# Redesigning a nanobody against Immunity protein 8

The starting design is a 120-residue nanobody that rests its CDR3 loop against a largely hydrophobic surface of Immunity protein 8 from Deinococcus hopiensis. Every structure and outcome here comes from a prediction model, and none has been measured.

Target sequence: MSSGWSAGTERLPHPYNYGVTYQAEIQSWNIFGDWREPEEYEPADQQDFNLILQFEVGFLGEVGNEVFSIHVASLRFLQRSLLESRVVPLVQSIIVEQWDFSQIRRAIEDHLSNQQYENWEQLQRRTRLIGRSEFD

Starting nanobody: QVQLQESGGGLVQAGGSLRLSCAASGSTSSINSQGWYRQAPGKEREQVAGIDSDGGTKYADSVKGRFTISRDNDTVYLQMNSLKPEDTAVYYCAAYVIRFFFYIDFGEYWGQGTQVTVSS

A model of the two together, with the target as the first chain:
């Protein structure tokens, strides 16, 4: 559907309508302020934490990437924050019961893989729904 | 803004001990985690020790068992025991700040560094 293809039907070529699409790829992961790989990271309390998870997004098989950051916080962290501040405006965040990098990674990857992309701007817009670009 | 000031560096003989201090001032309530880094001449800066918001600690393999990071209020310490000439470096304190109200904002702050020299 994103390519606009119809079986057996050909449209005249047009530079902006050629239907070339790209698949998103997350090329690396990093926890802000921690040198351990996210796969090896364990918060002191797996049910009470918050951190910034950074990831590089690009197109599969293509050169180039962009760093995005997402706030990952446990439900207990947010509950404690609400008791202290009464209101916590939450943006660009993933909320979990406990730290599980595999589940967090899959959620972010699924968000990006739900569509194909015609250009970099579409990838940026999709990723900005959940995270903050390094250029923001 | 967070300002960090290291102290406690100096010259010590191999096998000796030093205690570094890092005093934080300014908007310290937003600090999520803190750490110590070091840079020897001609080398890249490397991570030494870290302490997270819950008091969890982590250490580089090269210093495990010899160095201890701790925190008391707005001051972070690095106790360095059984020092070796290889520990000679400028040591830097770092603080990592996270804010998430209305937009994600995060950043890192660094001290000016304190020299540690271990003579053989």
């Amino acid at each position: 559907m994103s390519s606009g293809w119809s079986a057996g039907t050909e449209r005249l070529p047009h530079p902006y309508n050629y239907g070339v699409t790209y698949q998103a790829e997350i090329q690396s992961w990093n926890i802000f302020g921690d040198w351990r790989e996210p796969e090896e990271y364990e918060p002191a309390d797996q049910q009470d934490f918050n951190l910034i998870l950074q990831f590089e997004v690009g197109f599969l098989g293509e050169v180039g990437n962009e760093v995005f950051s997402i706030h990952v916080a446990s439900l207990r962290f947010l509950q404690r924050s609400l008791l202290e501040s009464r209101v916590v405006p939450l943006v660009q965040s993933i909320i979990v019961e406990q730290w599980d990098f595999s589940q967090i990674r899959r959620a972010i990857e699924d968000h990006l893989s739900n569509q194909q992309y015609e250009n970099w701007e579409q990838l940026q817009r999709r990723t900005r729904l959940i995270g903050r670009s390094e250029f923001d | 803004q967070v300002q960090l000031q290291e102290s406690g560096g100096g010259l010590v003989q191999a096998g000796g001990s030093l205690r570094l201090s890092c005093a934080a001032s300014g908007s310290t309530s937003s600090i999520n985690s803190q750490g110590w880094y070091r840079q020897a001449p001609g080398k890249e800066r490397e991570q030494v020790a870290g302490i997270d918001s819950d008091g969890g600690t982590k250490y580089a393999d090269s210093v495990k068992g010899r160095f201890t990071i701790s925190r008391d209020n707005d001051t972070v310490y690095l106790q360095m025991n059984s020092l070796k000439p290889e520990d000679t470096a400028v040591y830097y304190c770092a603080a990592y700040v996270i804010r998430f109200f209305f937009y994600i904002d995060f950043g890192e702050y660094w001290g000016q560094g304190t020299q540690v020299t271990v003579s053989s």

Numbering is sequential along each chain, without an antibody scheme. In CDR3, I98, F100, F101, F102, I104 and F106 cover a patch that includes target F32, I52, H71, F77, V88 and P89. CDR2 and framework Q47 meet the target loop running through D34, W35 and R36, while N32 of CDR1 hydrogen bonds to the backbone of target N50. Each mutant is built from the best design so far and compared with it.

## G56I + Y96D + E108I

Binder Y96 lies against target F32 and G33, while G56 grazes target A44 and E108 grazes target F32. What happens when all three change?

Prediction: The mutant is inferior by the score, and its placement is uncertain. Trading an aromatic ring for a charge beside F32 may be costly, but the changes cannot be separated.

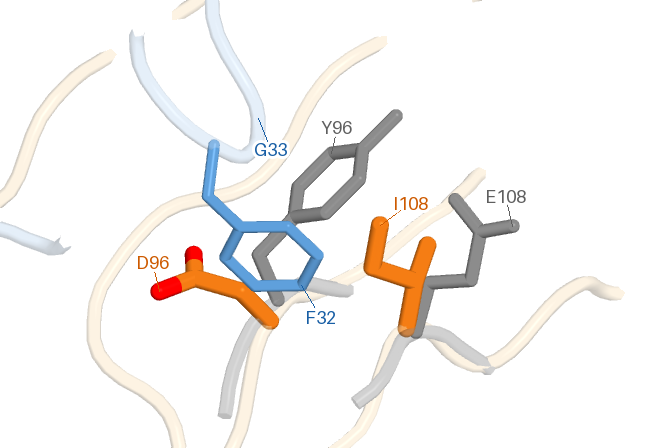
Y96D and E108I, overlaid on the earlier pose near target F32 and G33, with old side chains gray, new ones orange and target residues blue. Here and below, any dashes link polar atoms that lie close in one sampled model; the text follows the consensus of the predictions, so the two can differ.

## Y103S

Y103 of CDR3 only brushes target V91. How does a small polar residue compare?

Prediction: Y103S is computed to be favorable and is carried forward. Serine keeps the faint contact, and binder N32 gains a hydrogen bond to target N50. The ring appears dispensable, though the local contacts do not explain the gain.

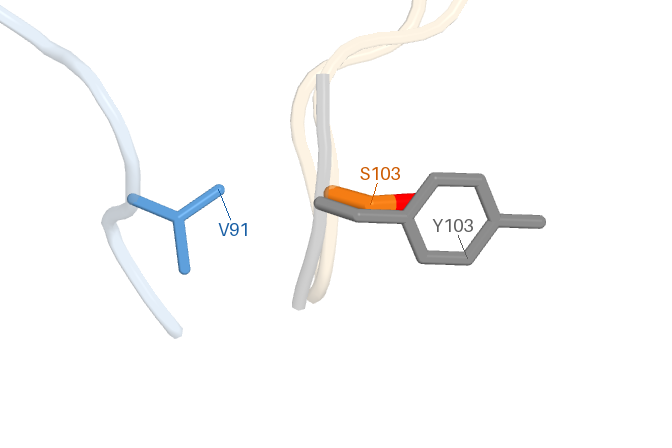
Y103S beside target V91.

## S33N + V97I + I104T

Binder S33 and V97 lightly touch target G33 and F32, respectively. I104 nestles against target S69, Q92 and R132, with a backbone hydrogen bond to R132. How does this trio fare?

Prediction: Predicted affinity falls sharply, and the model cannot place the mutant reliably. Threonine's smaller, more polar side chain may fill the I104 site poorly, although the other changes could contribute.

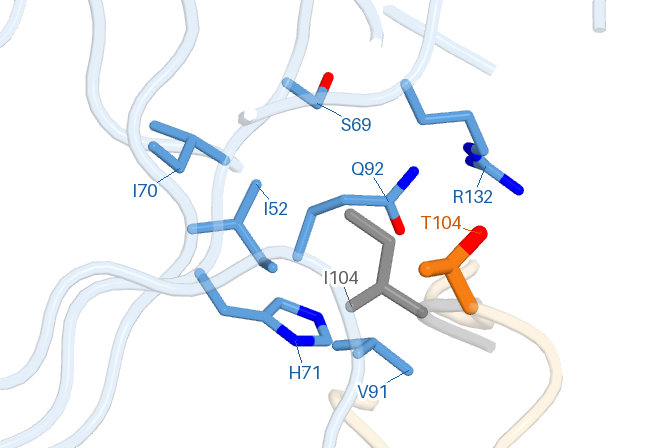
I104T among target I52, S69, Q92 and R132.

## S103L + E108L

Binder S103 skims target V91, and E108 skims target F32. What do leucines do next to these hydrophobic residues?

Prediction: The pair is strongly deleterious in the model, which finds no dependable binding mode. A nearby hydrophobic partner is apparently not enough to make leucine useful, though either change could be responsible.

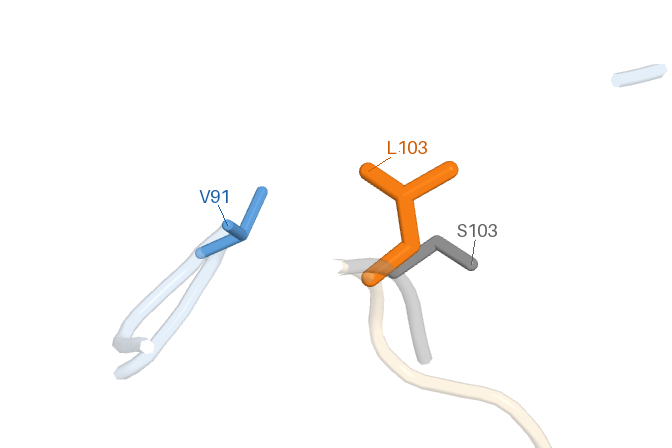
S103L next to target V91.

## F102L

Binder F102 rests on target P89, and their backbones share a hydrogen bond. Does it matter whether this side chain is aromatic?

Prediction: F102L is expected to reduce affinity. Leucine only skims P89 and V91, the hydrogen bond disappears, and neighboring F101 loses target S85 and V88. Aromatic rings stack well against proline, and this one probably steadies the tip of the loop.

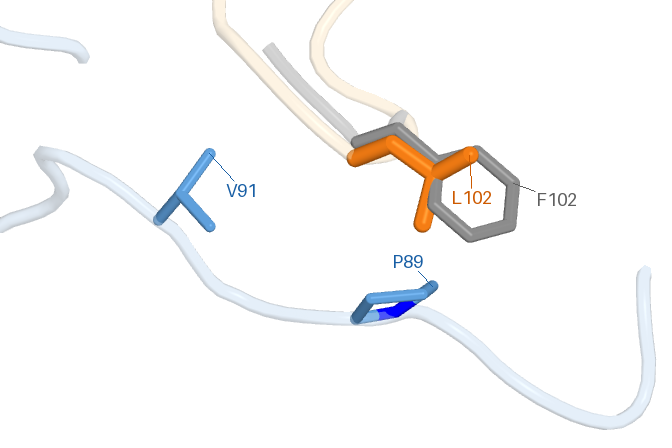
F102L near target P89 and V91.

## K58Y + I104P + F106P

Binder K58 lies along target D34, W35 and R36, forming a salt bridge with D34. I104 contacts target S69, Q92 and R132, and F106 contacts target F32, I52 and S69. What follows from a tyrosine and two prolines?

Prediction: This mutant is far inferior by the score, with no trustworthy pose. Proline restricts the backbone and lacks an amide hydrogen, so two of them could distort CDR3. The effect of K58Y cannot be read separately.

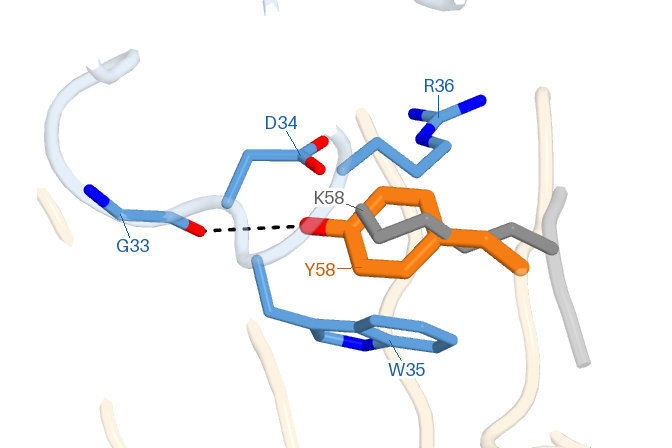
K58Y beside target D34, W35 and R36.

## F100R

Binder F100 sits among target H71, F77 and V88. How does a long, charged side chain do here?

Prediction: F100R is computed to be unfavorable. Arginine makes no lasting contact with the target, and binder F101 loses target P89. This largely nonpolar site probably offers little compensation for burying a charge.

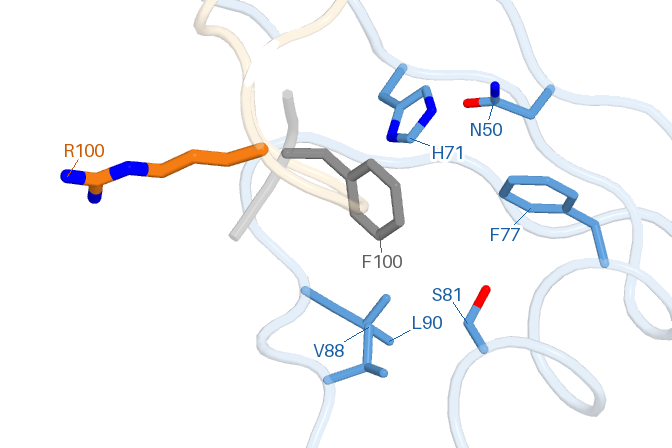
F100R near target H71, F77 and V88.

## G56I

G56 of CDR2 makes only glancing contact with target A44. What does isoleucine do on its own?

Prediction: Predicted affinity drops steeply, and the pose becomes uncertain. So slight a contact does not explain the loss. The CDR2 turn may need backbone angles that glycine adopts easily, or it may lack room for a side chain.

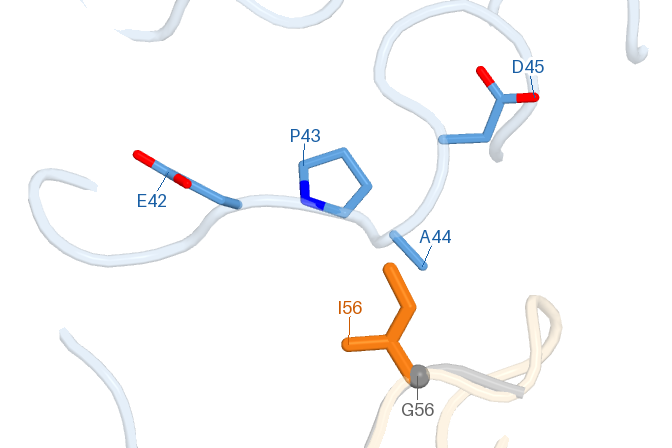
G56I, overlaid on the earlier pose near target P43, A44 and D45.

## D54E + K58Y

Binder D54 hydrogen bonds to the backbone of target A44 and D45. K58 pairs with target D34 but also lies near the like-charged R36. What comes of a longer acid and an aromatic ring?

Prediction: The pair is predicted to be beneficial, and both changes stay. E54 forms a salt bridge with target R80, despite lying against the acidic D48, and Y58 leans on target R36. Framework Y37 and R45 now contact target W35, and Q47 hydrogen bonds to its backbone. The new salt bridge and relief of repulsion at R36 may both help.

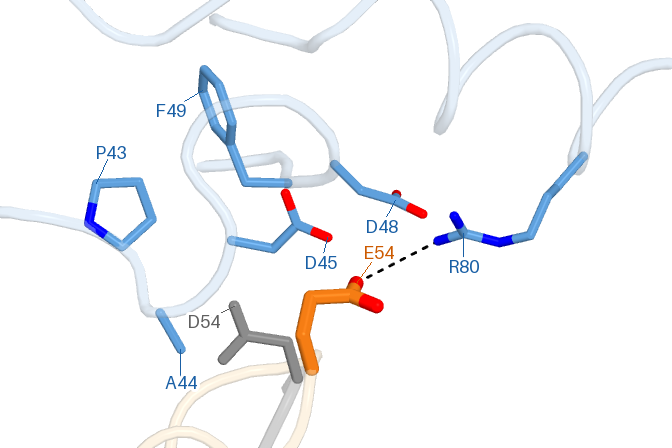
D54E near target A44, D45, D48 and R80.

## Y96H + F101P + I104P

Binder Y96 covers target F32 and G33, F101 covers target S85, V88 and P89, and I104 reaches from target I52 to R132. How does CDR3 respond to these replacements?

Prediction: The combination is expected to reduce affinity greatly. The pose shifts, and the framework loses its contacts with target W35. H96 keeps its partners, but P101 moves to target F77, and P104 touches V91 while retaining only the backbone bond to R132. The prolines plausibly reshape the loop.

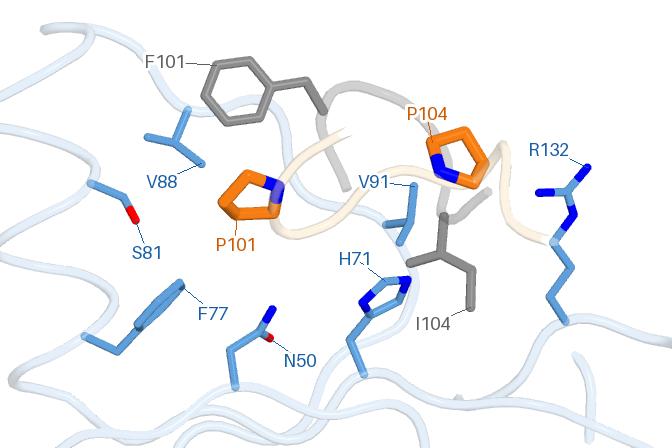
I104P and F101P near target F77, V88, V91 and R132.

## N32L + G56S + V97A

Binder N32 hydrogen bonds to target N50, while G56 and V97 just reach target A44 and F32, respectively. What is the combined effect?

Prediction: The mutant is computed to be highly unfavorable. L32 cannot make the side-chain hydrogen bond, S56 grazes target W35 and R36, and A97 still brushes F32. The framework also lets go of W35. Losing the amide or the glycine could account for the result.

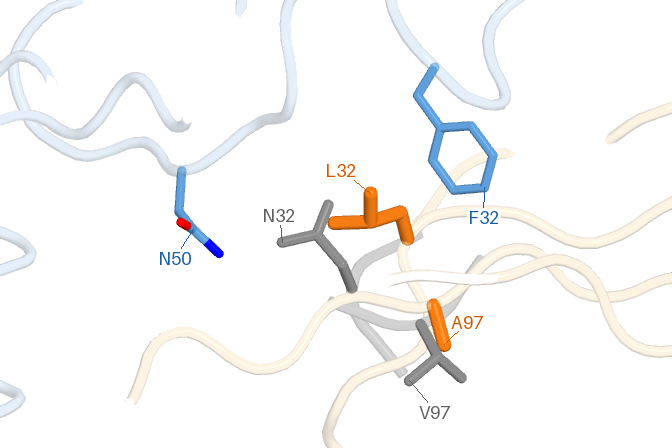
N32L and V97A near target F32 and N50.

## N32K + Y96H

Binder N32 bonds to target N50, and Y96 lies over target F32 and G33. How do two different polar side chains compare?

Prediction: Predicted affinity falls. K32 bonds to the backbone of N50 and H96 keeps its neighbors, but the framework contacts with target W35 vanish, and binder D52 approaches the like-charged target D34. Preserving local partners does not seem to preserve the wider fit.

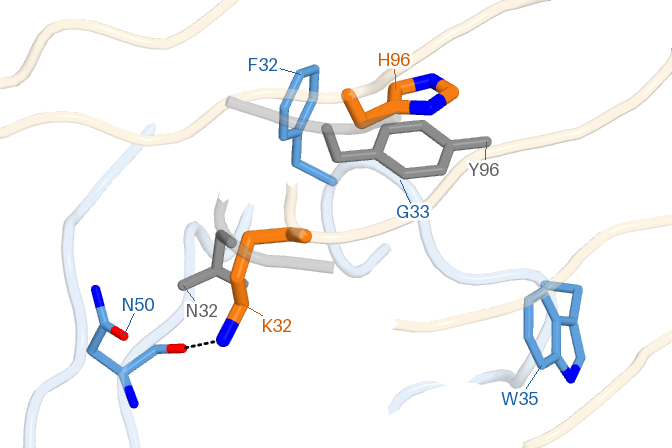
Y96H and N32K near target F32, G33 and N50.

## I98M

Binder I98 fits against target F32, L51 and I52. What happens with an unbranched hydrophobic residue?

Prediction: I98M is predicted to be strongly deleterious. Methionine retains only I52, binder F100 loses target F77, and CDR2 loses contacts with target A44 and D48. Isoleucine's compact, branched shape likely matters as much as its hydrophobicity.

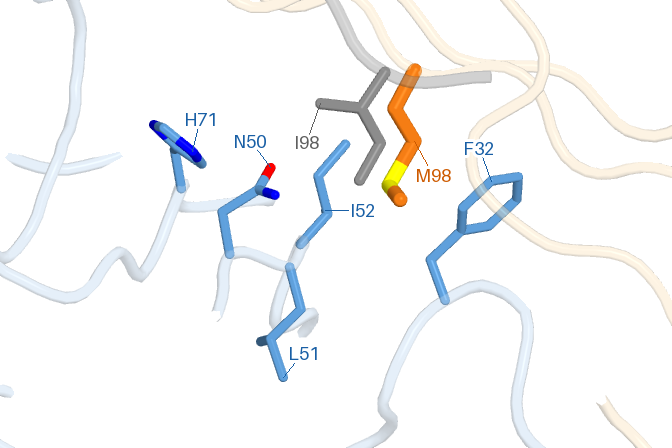
I98M among target F32, L51 and I52.

## G56W + G107K

Binder G56 and G107 sit at the fringes of target A44 and F32, respectively. What do large side chains do in their place?

Prediction: By the score, the mutant is markedly inferior. W56 merely brushes target R36, K107 brushes F32, and the framework contacts with target W35 are lost. This fits a preference for glycine at 56, though G107K may share the blame.

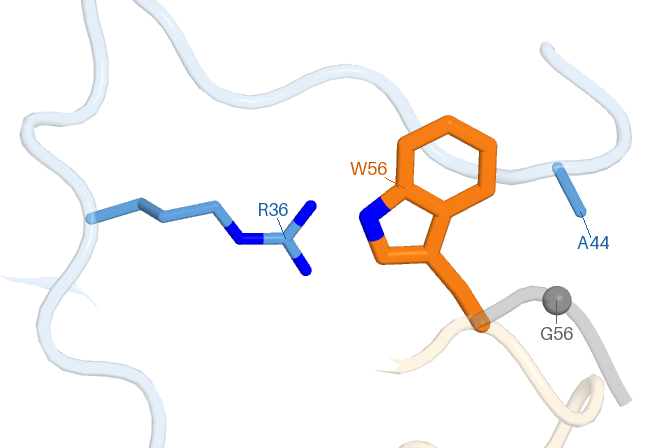
G56W near target R36 and A44.

## D52R + V97A + D105W

Binder D52 hydrogen bonds to the backbone of target A44. V97 and D105 make marginal contact with target F32 and R132, respectively. How does a charge reversal fare alongside two size changes?

Prediction: This set is expected to enhance affinity, and all three changes are kept. R52 forms a salt bridge with target D34 and lies against Y41, although the like-charged R36 is close. Binder E54 now hydrogen bonds to target Y41, Y58 reaches target D34, and S33 bonds to the backbone of target G33.

A97 and W105 remain marginal, making R52 the likeliest contributor, though it is not tested alone. The framework contacts gained earlier at target W35 disappear, so they seem not to be essential.

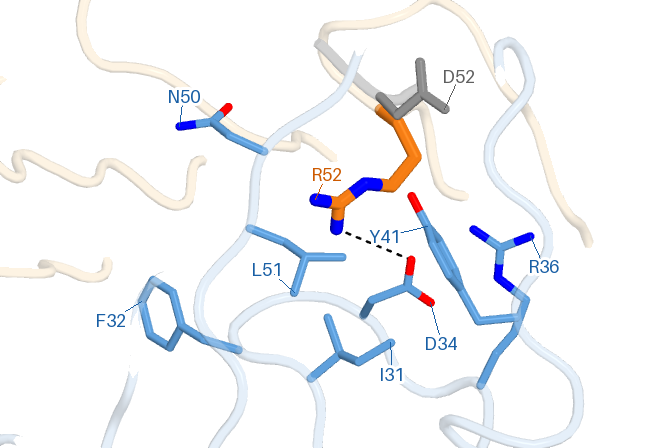
D52R near target D34, R36 and Y41.

## Y96T + F100L + F101M

Binder Y96 covers target F32 and G33, F100 contacts target H71, F77, V88 and L90, and F101 contacts target S85, V88 and P89. What happens without these three rings?

Prediction: The replacements are computed to be unfavorable. T96 keeps only F32, L100 keeps H71 and V88, and M101 just skims P89 and V91. Binder F102 also loses its backbone bond to P89. New hydrogen bonds to target N50 and Q92 apparently cannot offset the thinner packing.

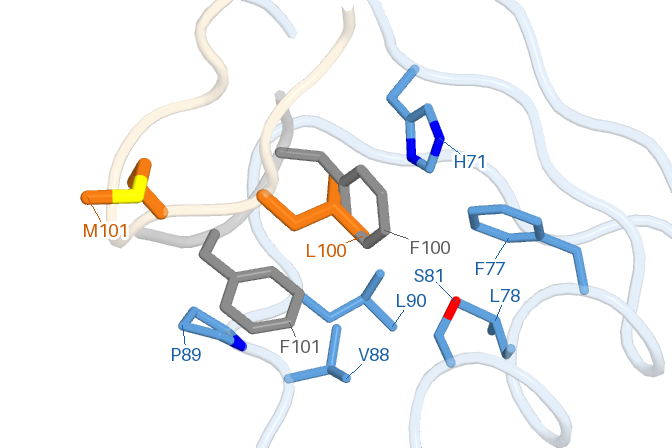
F100L and F101M near target H71, F77, V88 and P89.

## E54Y + F101I + F102E

Binder E54 hydrogen bonds to target Y41, while F101 and F102 both rest on target P89. What results from adding a ring to CDR2 and removing two from CDR3?

Prediction: Predicted affinity falls a long way. Y54 finds target F77 and R80, but I101 and E102 keep only faint contacts, and binder Y58 loses target D34 and W35. Weaker packing around P89 is a likely cause, consistent with F102L.

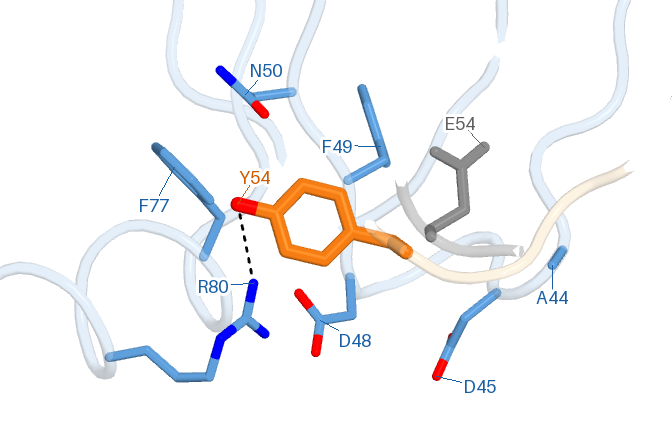
E54Y near target D48, F77 and R80.

## What this target wants from a binder

The best design overall carries D52R + D54E + K58Y + V97A + Y103S + D105W. It is far superior to the start by the score, and its interface is modelled with confidence.

Final nanobody: QVQLQESGGGLVQAGGSLRLSCAASGSTSSINSQGWYRQAPGKEREQVAGIRSEGGTYYADSVKGRFTISRDNDTVYLQMNSLKPEDTAVYYCAAYAIRFFFSIWFGEYWGQGTQVTVSS

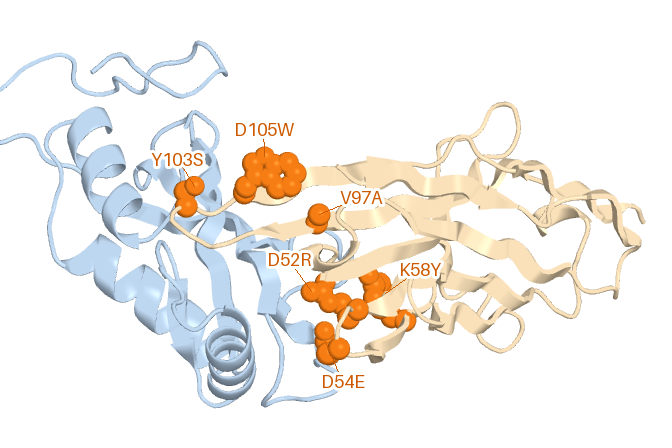
The final complex, with the target pale blue, the binder pale orange and side chains that differ from the start as orange spheres.

The predictions favor a hydrophobic CDR3 with well-matched shapes. Single changes support branched I98 against target F32, L51 and I52, aromatic F100 beside target H71 and F77, and aromatic F102 on target P89. Binder Y96, F101, I104 and F106 also carry the interface, although they are changed only in combinations. Small, polar serine suits position 103.

Around that core, the model favors polar partners: binder N32 for target N50, R52 for target D34 and E54 for target Y41, with Y58 lying along target D34 to R36. The predictions argue against replacing binder G56, putting prolines in the contacting stretch of CDR3, or trading its aromatic rings for charged or smaller side chains.